Antibody Fv substitutions against a DUF2087 domain-containing protein

The target is a DUF2087 domain-containing protein, or possibly one domain of it: MTKSITDFQDEHGRITGWPSDRRVAHQQAILHHLRGLFESGVAYGRAEVERLLADHTTLEDPTILIPELVEGDYLATDGQTYWRADSRPGSPSAEPRG

Starting Fv, with the heavy chain (HC) and light chain (LC) each numbered sequentially: VH: EVQLQESGPSLVKPSQTLSLTCSVTGDSITWFSMNWIRKFPGNKLEYMGYINHRGDTNYNPSLKSRISITRDTSKNQYYLQLNSVTTEDTATYYCARSVGKGSPAYWGQGTTLTVSS VL: DVLMTQTPLSLPVSLGDQASISCRSSQSLVDSKGKIWLEWYLQKPGQSPKLLIYKASNRFSGVPDRFSGSGSGTDFTLKISRVEAEDLGVYYCFQALQNPWTFGAGTKLELK

Structure prediction before any mutation:
Amino acid sequence: MTKSITDFQDEHGRITGWPSDRRVAHQQAILHHLRGLFESGVAYGRAEVERLLADHTTLEDPTILIPELVEGDYLATDGQTYWRADSRPGSPSAEPRG
Amino acid sequence: EVQLQESGPSLVKPSQTLSLTCSVTGDSITWFSMNWIRKFPGNKLEYMGYINHRGDTNYNPSLKSRISITRDTSKNQYYLQLNSVTTEDTATYYCARSVGKGSPAYWGQGTTLTVSS
Amino acid sequence: DVLMTQTPLSLPVSLGDQASISCRSSQSLVDSKGKIWLEWYLQKPGQSPKLLIYKASNRFSGVPDRFSGSGSGTDFTLKISRVEAEDLGVYYCFQALQNPWTFGAGTKLELK
Repeated sequence: MTKSITDFQDEHGRITGWPSDRRVAHQQAILHHLRGLFESGVAYGRAEVERLLADHTTLEDPTILIPELVEGDYLATDGQTYWRADSRPGSPSAEPRG
Repeated sequence: EVQLQESGPSLVKPSQTLSLTCSVTGDSITWFSMNWIRKFPGNKLEYMGYINHRGDTNYNPSLKSRISITRDTSKNQYYLQLNSVTTEDTATYYCARSVGKGSPAYWGQGTTLTVSS
Repeated sequence: DVLMTQTPLSLPVSLGDQASISCRSSQSLVDSKGKIWLEWYLQKPGQSPKLLIYKASNRFSGVPDRFSGSGSGTDFTLKISRVEAEDLGVYYCFQALQNPWTFGAGTKLELK
């Protein structure tokens, strides 16, 4: 069950805050929402991940979310490249984007 | 390139405390979780525990009373402390970087500890 | 603890053979969201373990396509379609669903 995140969004839908560790369910709902910025089977450099998060949050330092996305099993990484955790980076079946 | 290197004593006496360091170069440890795993004589691997990007720990229950995993983000190092060692703690100890939840993918070279009187 | 049973414990092969390694867990490794928390590792002689397969079937970065993982629930298989000399070593399965996370005893892949 995904918690509502509207209390953590501005009028443009950007994430405005990272809840305390007492609010694990809200943390997970925010991360689940943000995983939608990433397409399955696509590999992203860390700088692109940072830009995507910066564009979709108002946090002072959106990079705090990167290790959270990895710990939450939304992203995986080899240290330089990030991808959706349920897919391989550079998968042979990955579709090109138009 | 991220590199991991374990360091510490090679010989410890029973009842003493083992202290090991995992030094990380090439990236900040604030980006990932770190695991400690040991390999006994005879090739058996045992997962010991992890410390995540926030500093939260999770320990193997069989070690819970004796183990402490900590880090120093300013030195880019992780630490393993194991109290009250016995000869059963003789093993090669590895630190290993996670690449996702539950995936210690990049391991250090390991450091061998013998516990002997 | 989740017991991980690997068979065989020793697997002699000739180069070019297909090899198959079984791992059985004492409890299901599938979580409530359907994710499978089974991994395979290879430790070559004189080296540290390396991740081969995560989530039962996903090859990690840089792993050749001759490696494949399959299975769900409690029964898992790692296959090597054509064994090369660099594939020799000890293979471990590993579960990351239940604390403590546990390894199998290993399967030594070696030349006949």

Nothing here was measured: the structures are predictions, and every statement about binding is inferred from them.

1. The first candidate was HC Y50E, in CDR-H2, where the tyrosine only grazed target E71. It was inferior by the score to its parent, the starting design. The model could no longer place the Fv with confidence, so there were no new contacts to read. A carboxylate next to E71 would plausibly repel it, though losing the aromatic ring may also have disturbed the antibody itself. The tyrosine stayed.

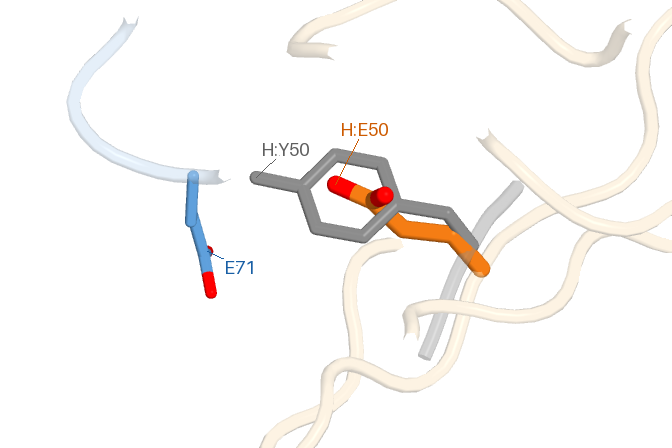
HC Y50E beside target E71, with the old side chain in gray, the new one in orange and target residues in blue. Only one of the repeated predictions is pictured each time, with dashes for its possible hydrogen bonds; the text goes by what most predictions agree on, which may be fewer bonds.

2. LC R59Y replaced a CDR-L2 arginine that lay against target R88, putting like charges close together. Computed binding was about unchanged. The tyrosine rested on target G90 instead. Any relief from repulsion may have been offset by the lost packing on R88, and the substitution was not carried forward.

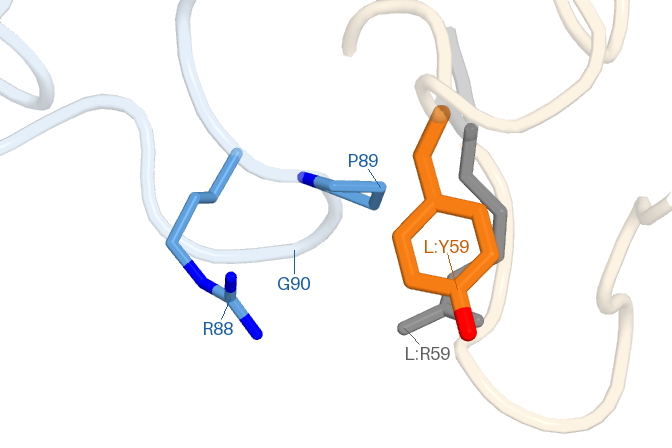
LC R59Y with target R88, P89 and G90.

3. In CDR-H1, HC W31M changed a tryptophan that sat on target R46, I66 and P67. This candidate was more likely to bind, by the model, and became the parent. The methionine kept the contacts with I66 and P67, and the whole pose shifted. HC R54 gained a salt bridge to target D21, while HC V99 and LC K35 picked up packing on target D78 and D73, respectively. In exchange, HC K101 came off target D73, LC R59 stopped packing on target R88, and LC Y54 lost its hydrogen bond to the backbone of target S87. A slimmer, flexible side chain probably covered the nonpolar helical patch while letting the rest of the Fv settle more favorably.

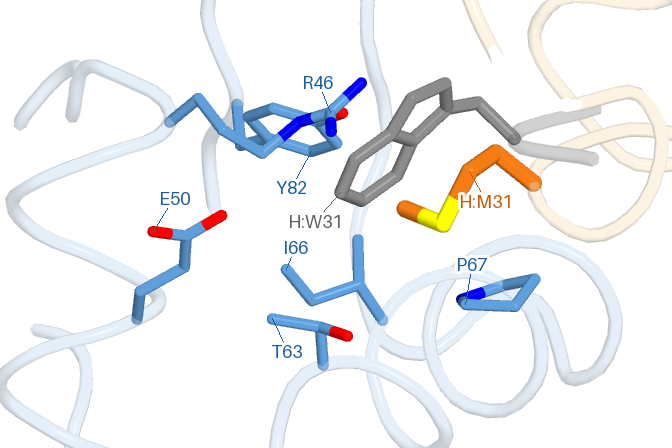
HC W31M among target residues including R46, I66 and P67.

4. Next came HC H53Y, at a CDR-H2 histidine that lay across target P67, E68 and E71 and hydrogen-bonded to E68. The score put it roughly level with the parent. Tyrosine reproduced both the packing and the hydrogen bond, which suggests that either polar ring could do this job. The parent kept its histidine.

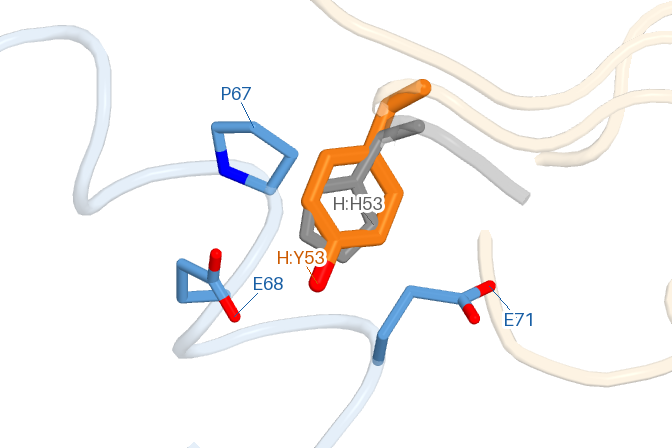
HC H53Y against target P67, E68 and E71.

5. This candidate paired HC R54P with LC S57G. The CDR-H2 arginine formed salt bridges with target D21 and E68 and a hydrogen bond with target Q27, while the CDR-L2 serine had no lasting contact with the target. Computed binding fell sharply. Neither new residue engaged the target, the pose moved, and HC H53 lost its hydrogen bond to target E68. The proline is the likelier cause, since it removed a cation bridging acidic groups and could have distorted the loop, but the substitutions were not tested separately. Both were discarded.

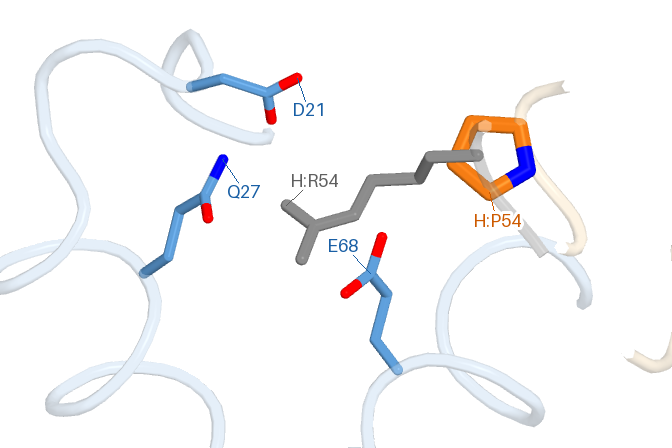
HC R54P with target D21, Q27 and E68.

6. HC H53Y was tried again, now with LC N58D. The histidine was still on target P67, E68 and E71, and the CDR-L2 asparagine just brushed target R88. The pair was superior by the score and was carried forward as the new parent. The tyrosine kept the histidine's contacts, including the hydrogen bond to E68, and the aspartate still only brushed R88, so the contacts do not explain the gain. Because HC H53Y alone had been neutral, the improvement seems to have needed LC N58D, either by itself or in combination. Longer-range attraction between the aspartate and R88 is one possibility.

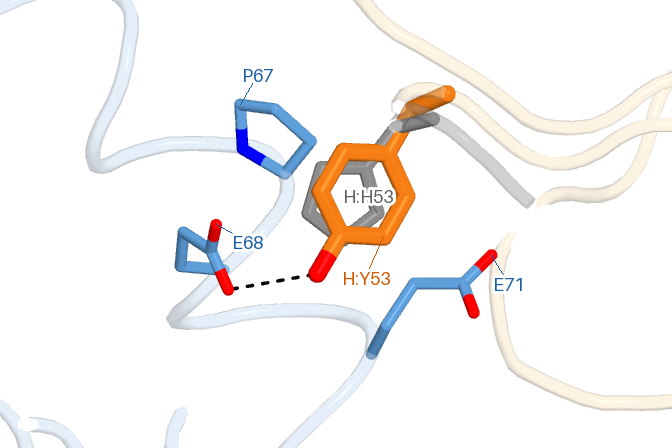
HC H53Y with target P67, E68 and E71.

7. HC Y53K was combined with LC S61Y. The tyrosine had covered target P67, E68 and E71, and the CDR-L2 serine had been tucked against target D78, hydrogen-bonding to it. By the model, this candidate was far less likely to bind, and no reliable pose emerged. Lysine might look well matched to nearby glutamates, but it lacks a flat ring to lay on the helix, and a tyrosine may have been too large for the serine's place. Either could have been responsible, and neither was kept.

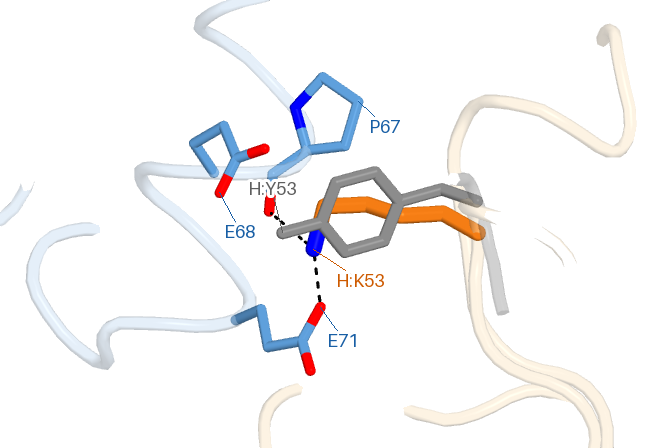
HC Y53K near target P67, E68 and E71.

8. HC D27T changed the CDR-H1 aspartate that formed a salt bridge with target R46. Computed binding went down steeply, and the model found no pose it was confident in. Threonine is neutral and cannot replace a charge pair, so this salt bridge was probably an important anchor. The aspartate was retained.

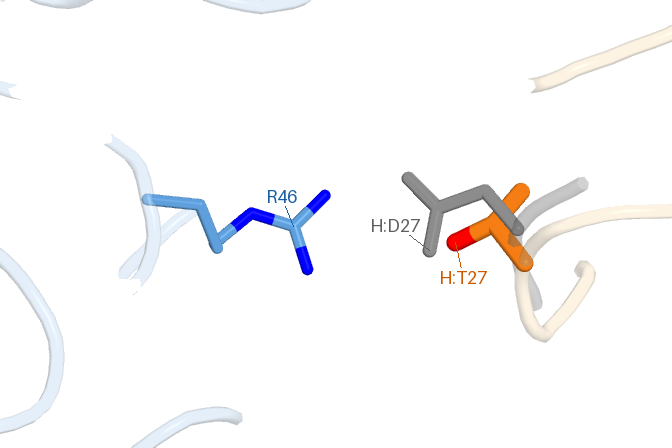
HC D27T and target R46, with the variant laid onto the parent's pose.

9. Here HC Y53H was made together with LC S61H, at the tyrosine on target P67, E68 and E71 and the serine on target D78. The result was inferior to the parent by the score. Both histidines preserved the packing and hydrogen bonds of the residues they replaced, so the contacts offer no clear reason. Histidine and tyrosine had been interchangeable at HC 53 in an earlier parent, which casts some suspicion on extra bulk at LC 61, although that substitution was never isolated. The parent stood.

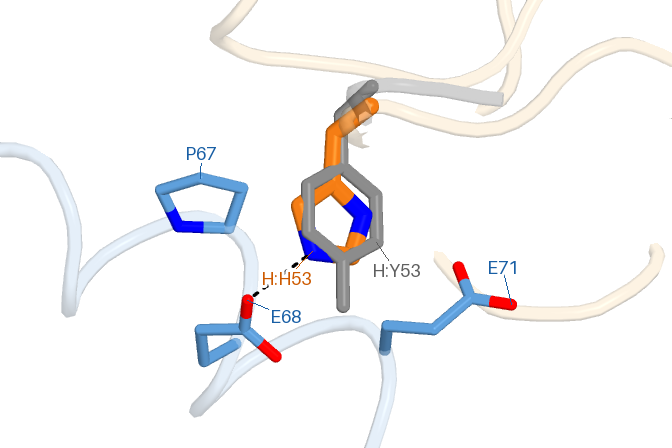
HC Y53H against target P67, E68 and E71.

10. LC K35R and LC Y54M went in together. The CDR-L1 lysine had a salt bridge to target D73, and the framework tyrosine was by now only skimming target W83 and R88. The candidate was about as likely to bind as the parent, by the model. Arginine maintained the salt bridge, while methionine made no persistent contact. The simplest reading is that either cation served at LC 35 and the tyrosine's light contacts mattered little. Neither substitution was adopted.

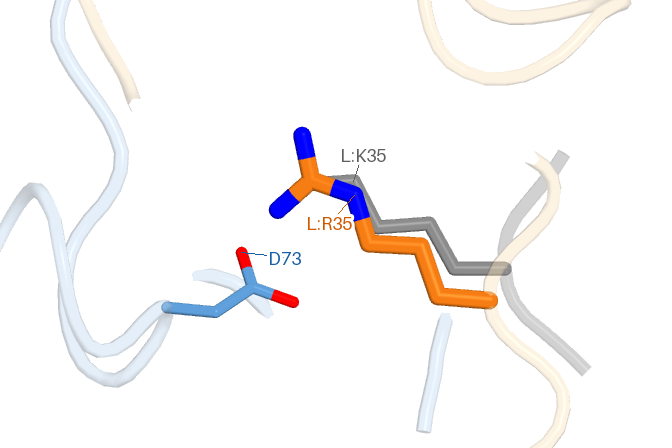
LC K35R beside target D73.

11. LC K55L targeted the CDR-L2 lysine that also formed a salt bridge with target D73. By the score it was far inferior. Leucine found no stable contact, and over on the other chain HC S33 lost its hydrogen bond to target E71. The lysine's charge therefore seemed to help hold the Fv in register, and LC K35 evidently could not cover for it. The lysine stayed.

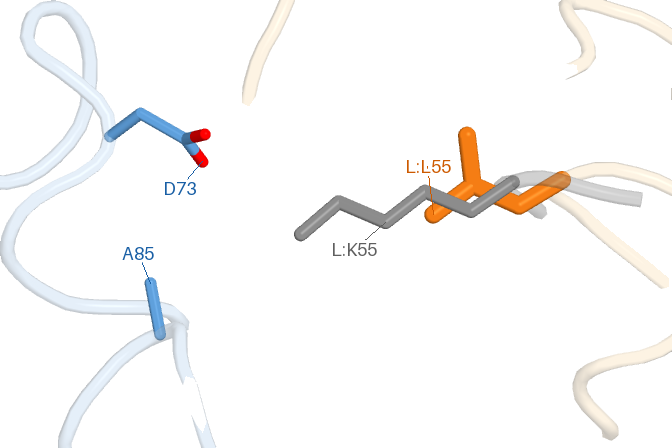
LC K55L with target D73 and A85.

12. HC M31W put tryptophan back in place of the methionine, which in this parent lay on target R46, I66 and P67. Computed binding went down. The tryptophan touched R46, T63 and I66 but no longer P67, and HC R54 lost its hydrogen bond to target Q27. This agreed with candidate 3: the large, rigid ring probably fitted the patch less well, with effects that reached CDR-H2. Methionine was kept.

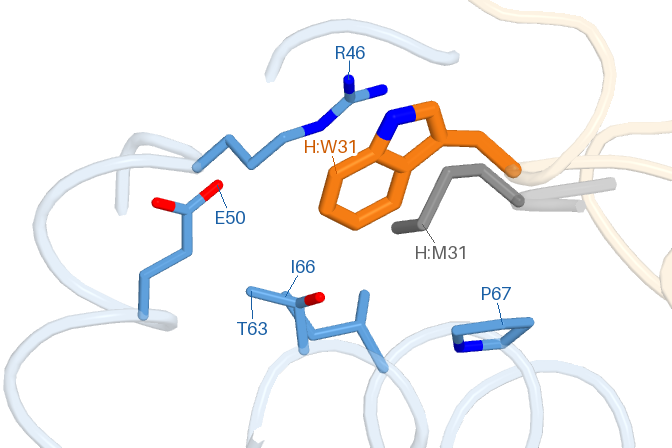
HC M31W among target residues including R46, T63, I66 and P67.

13. HC S33G was made at the CDR-H1 serine that hydrogen-bonded to target E71. The model rated this candidate much less likely to bind. Glycine made no regular contact with the target. Losing a well-placed hydroxyl next to a carboxylate is the likely explanation, perhaps compounded by a looser backbone. The serine remained.

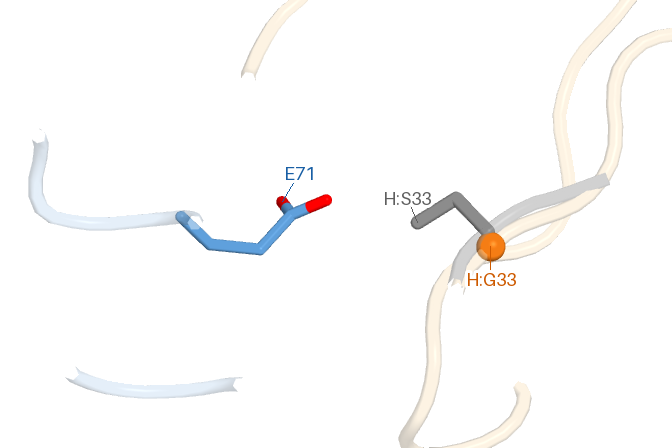
HC S33G next to target E71.

14. LC K55M returned to the lysine paired with target D73. It was inferior by the score, though less severely than the leucine, and was rejected. Again the new side chain had no lasting contact, and again the hydrogen bond from HC S33 to target E71 disappeared. Methionine's unbranched shape is closer to lysine's, which may have softened the loss, but both results pointed to a need for the positive charge.

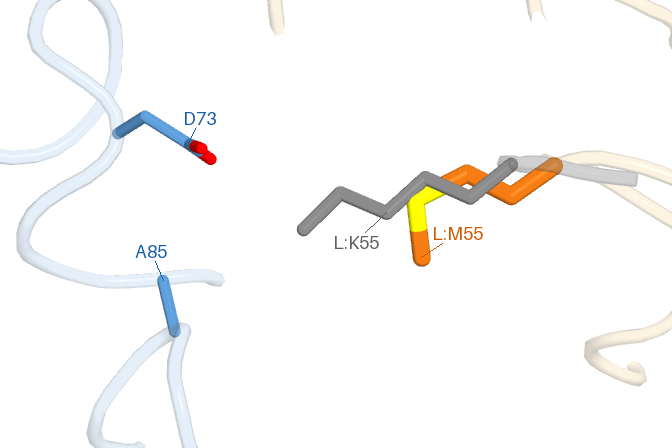
LC K55M with target D73 and A85.

15. LC Y54I altered only the framework tyrosine that skimmed target W83 and R88. Computed binding held about steady. Isoleucine did not reach the target in any consistent way, so, as candidate 10 had suggested, the tyrosine's contacts appeared dispensable. With no gain, the parent was unchanged.

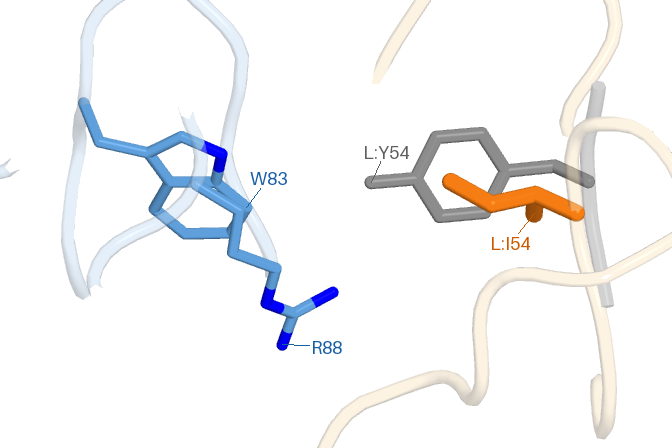
LC Y54I near target W83 and R88.

16. HC R97N was paired with LC Y54S. The CDR-H3 arginine had only a glancing contact with target G79, and the tyrosine had its light ones with target W83 and R88. This candidate was much inferior by the score and was dropped. Neither replacement held a contact with the target. HC V99 gained packing on target G79 and HC K101 on target E71, but HC S33 lost its hydrogen bond to E71. The arginine may have supported the shape of CDR-H3, or serine may have been too small and polar for a framework site that had tolerated methionine and isoleucine. The pair could not distinguish these explanations.

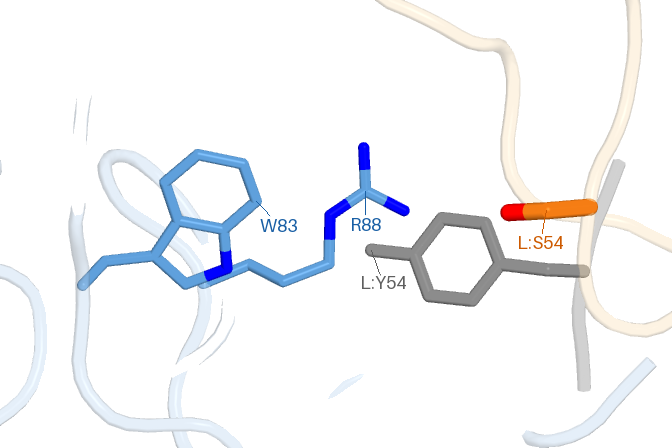
LC Y54S near target W83 and R88.

The best design overall was candidate 6, carrying HC W31M, HC H53Y and LC N58D. It was far superior to the start by the score, although its predicted interface was only moderately confident.

Final sequence: VH: EVQLQESGPSLVKPSQTLSLTCSVTGDSITMFSMNWIRKFPGNKLEYMGYINYRGDTNYNPSLKSRISITRDTSKNQYYLQLNSVTTEDTATYYCARSVGKGSPAYWGQGTTLTVSS VL: DVLMTQTPLSLPVSLGDQASISCRSSQSLVDSKGKIWLEWYLQKPGQSPKLLIYKASDRFSGVPDRFSGSGSGTDFTLKISRVEAEDLGVYYCFQALQNPWTFGAGTKLELK

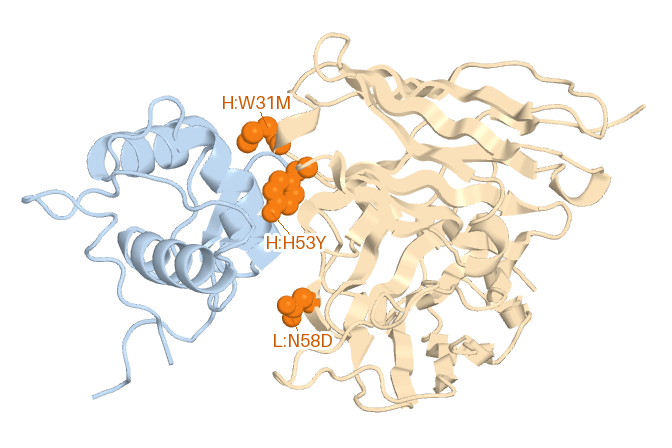
The whole final complex, with the target in pale blue, the Fv in pale orange and the side chains that differ from the start as orange spheres.

For this target, the predictions favored matching a mostly acidic surface with cations and hydrogen-bond donors. The best-supported positions were a lysine at LC 55 for target D73, a serine at HC 33 for target E71, and an aspartate at HC 27 for the basic target R46. An arginine at HC 54, reaching target D21, Q27 and E68, also looked important, though it was only changed as part of a pair. LC 35 appeared to accept either lysine or arginine opposite target D73.

Around those polar anchors, the model preferred flexible methionine to tryptophan at HC 31, on target I66 and P67, and accepted a polar ring at HC 53, where tyrosine accompanied by LC D58 did best. HC V99, HC Y106, LC F60 and LC S61 gathered around target D78, but none was tested alone. LC 59 tolerated tyrosine and LC 54 tolerated sizeable nonpolar side chains, without predicted benefit. The predictions argued against neutralizing the salt bridges, removing the hydroxyl at HC 33, or placing an acid at HC 50 beside target E71. Less certainly, they also argued against proline at HC 54, lysine at HC 53, bulk at LC 61, and changing HC R97 and LC Y54 together to smaller polar residues.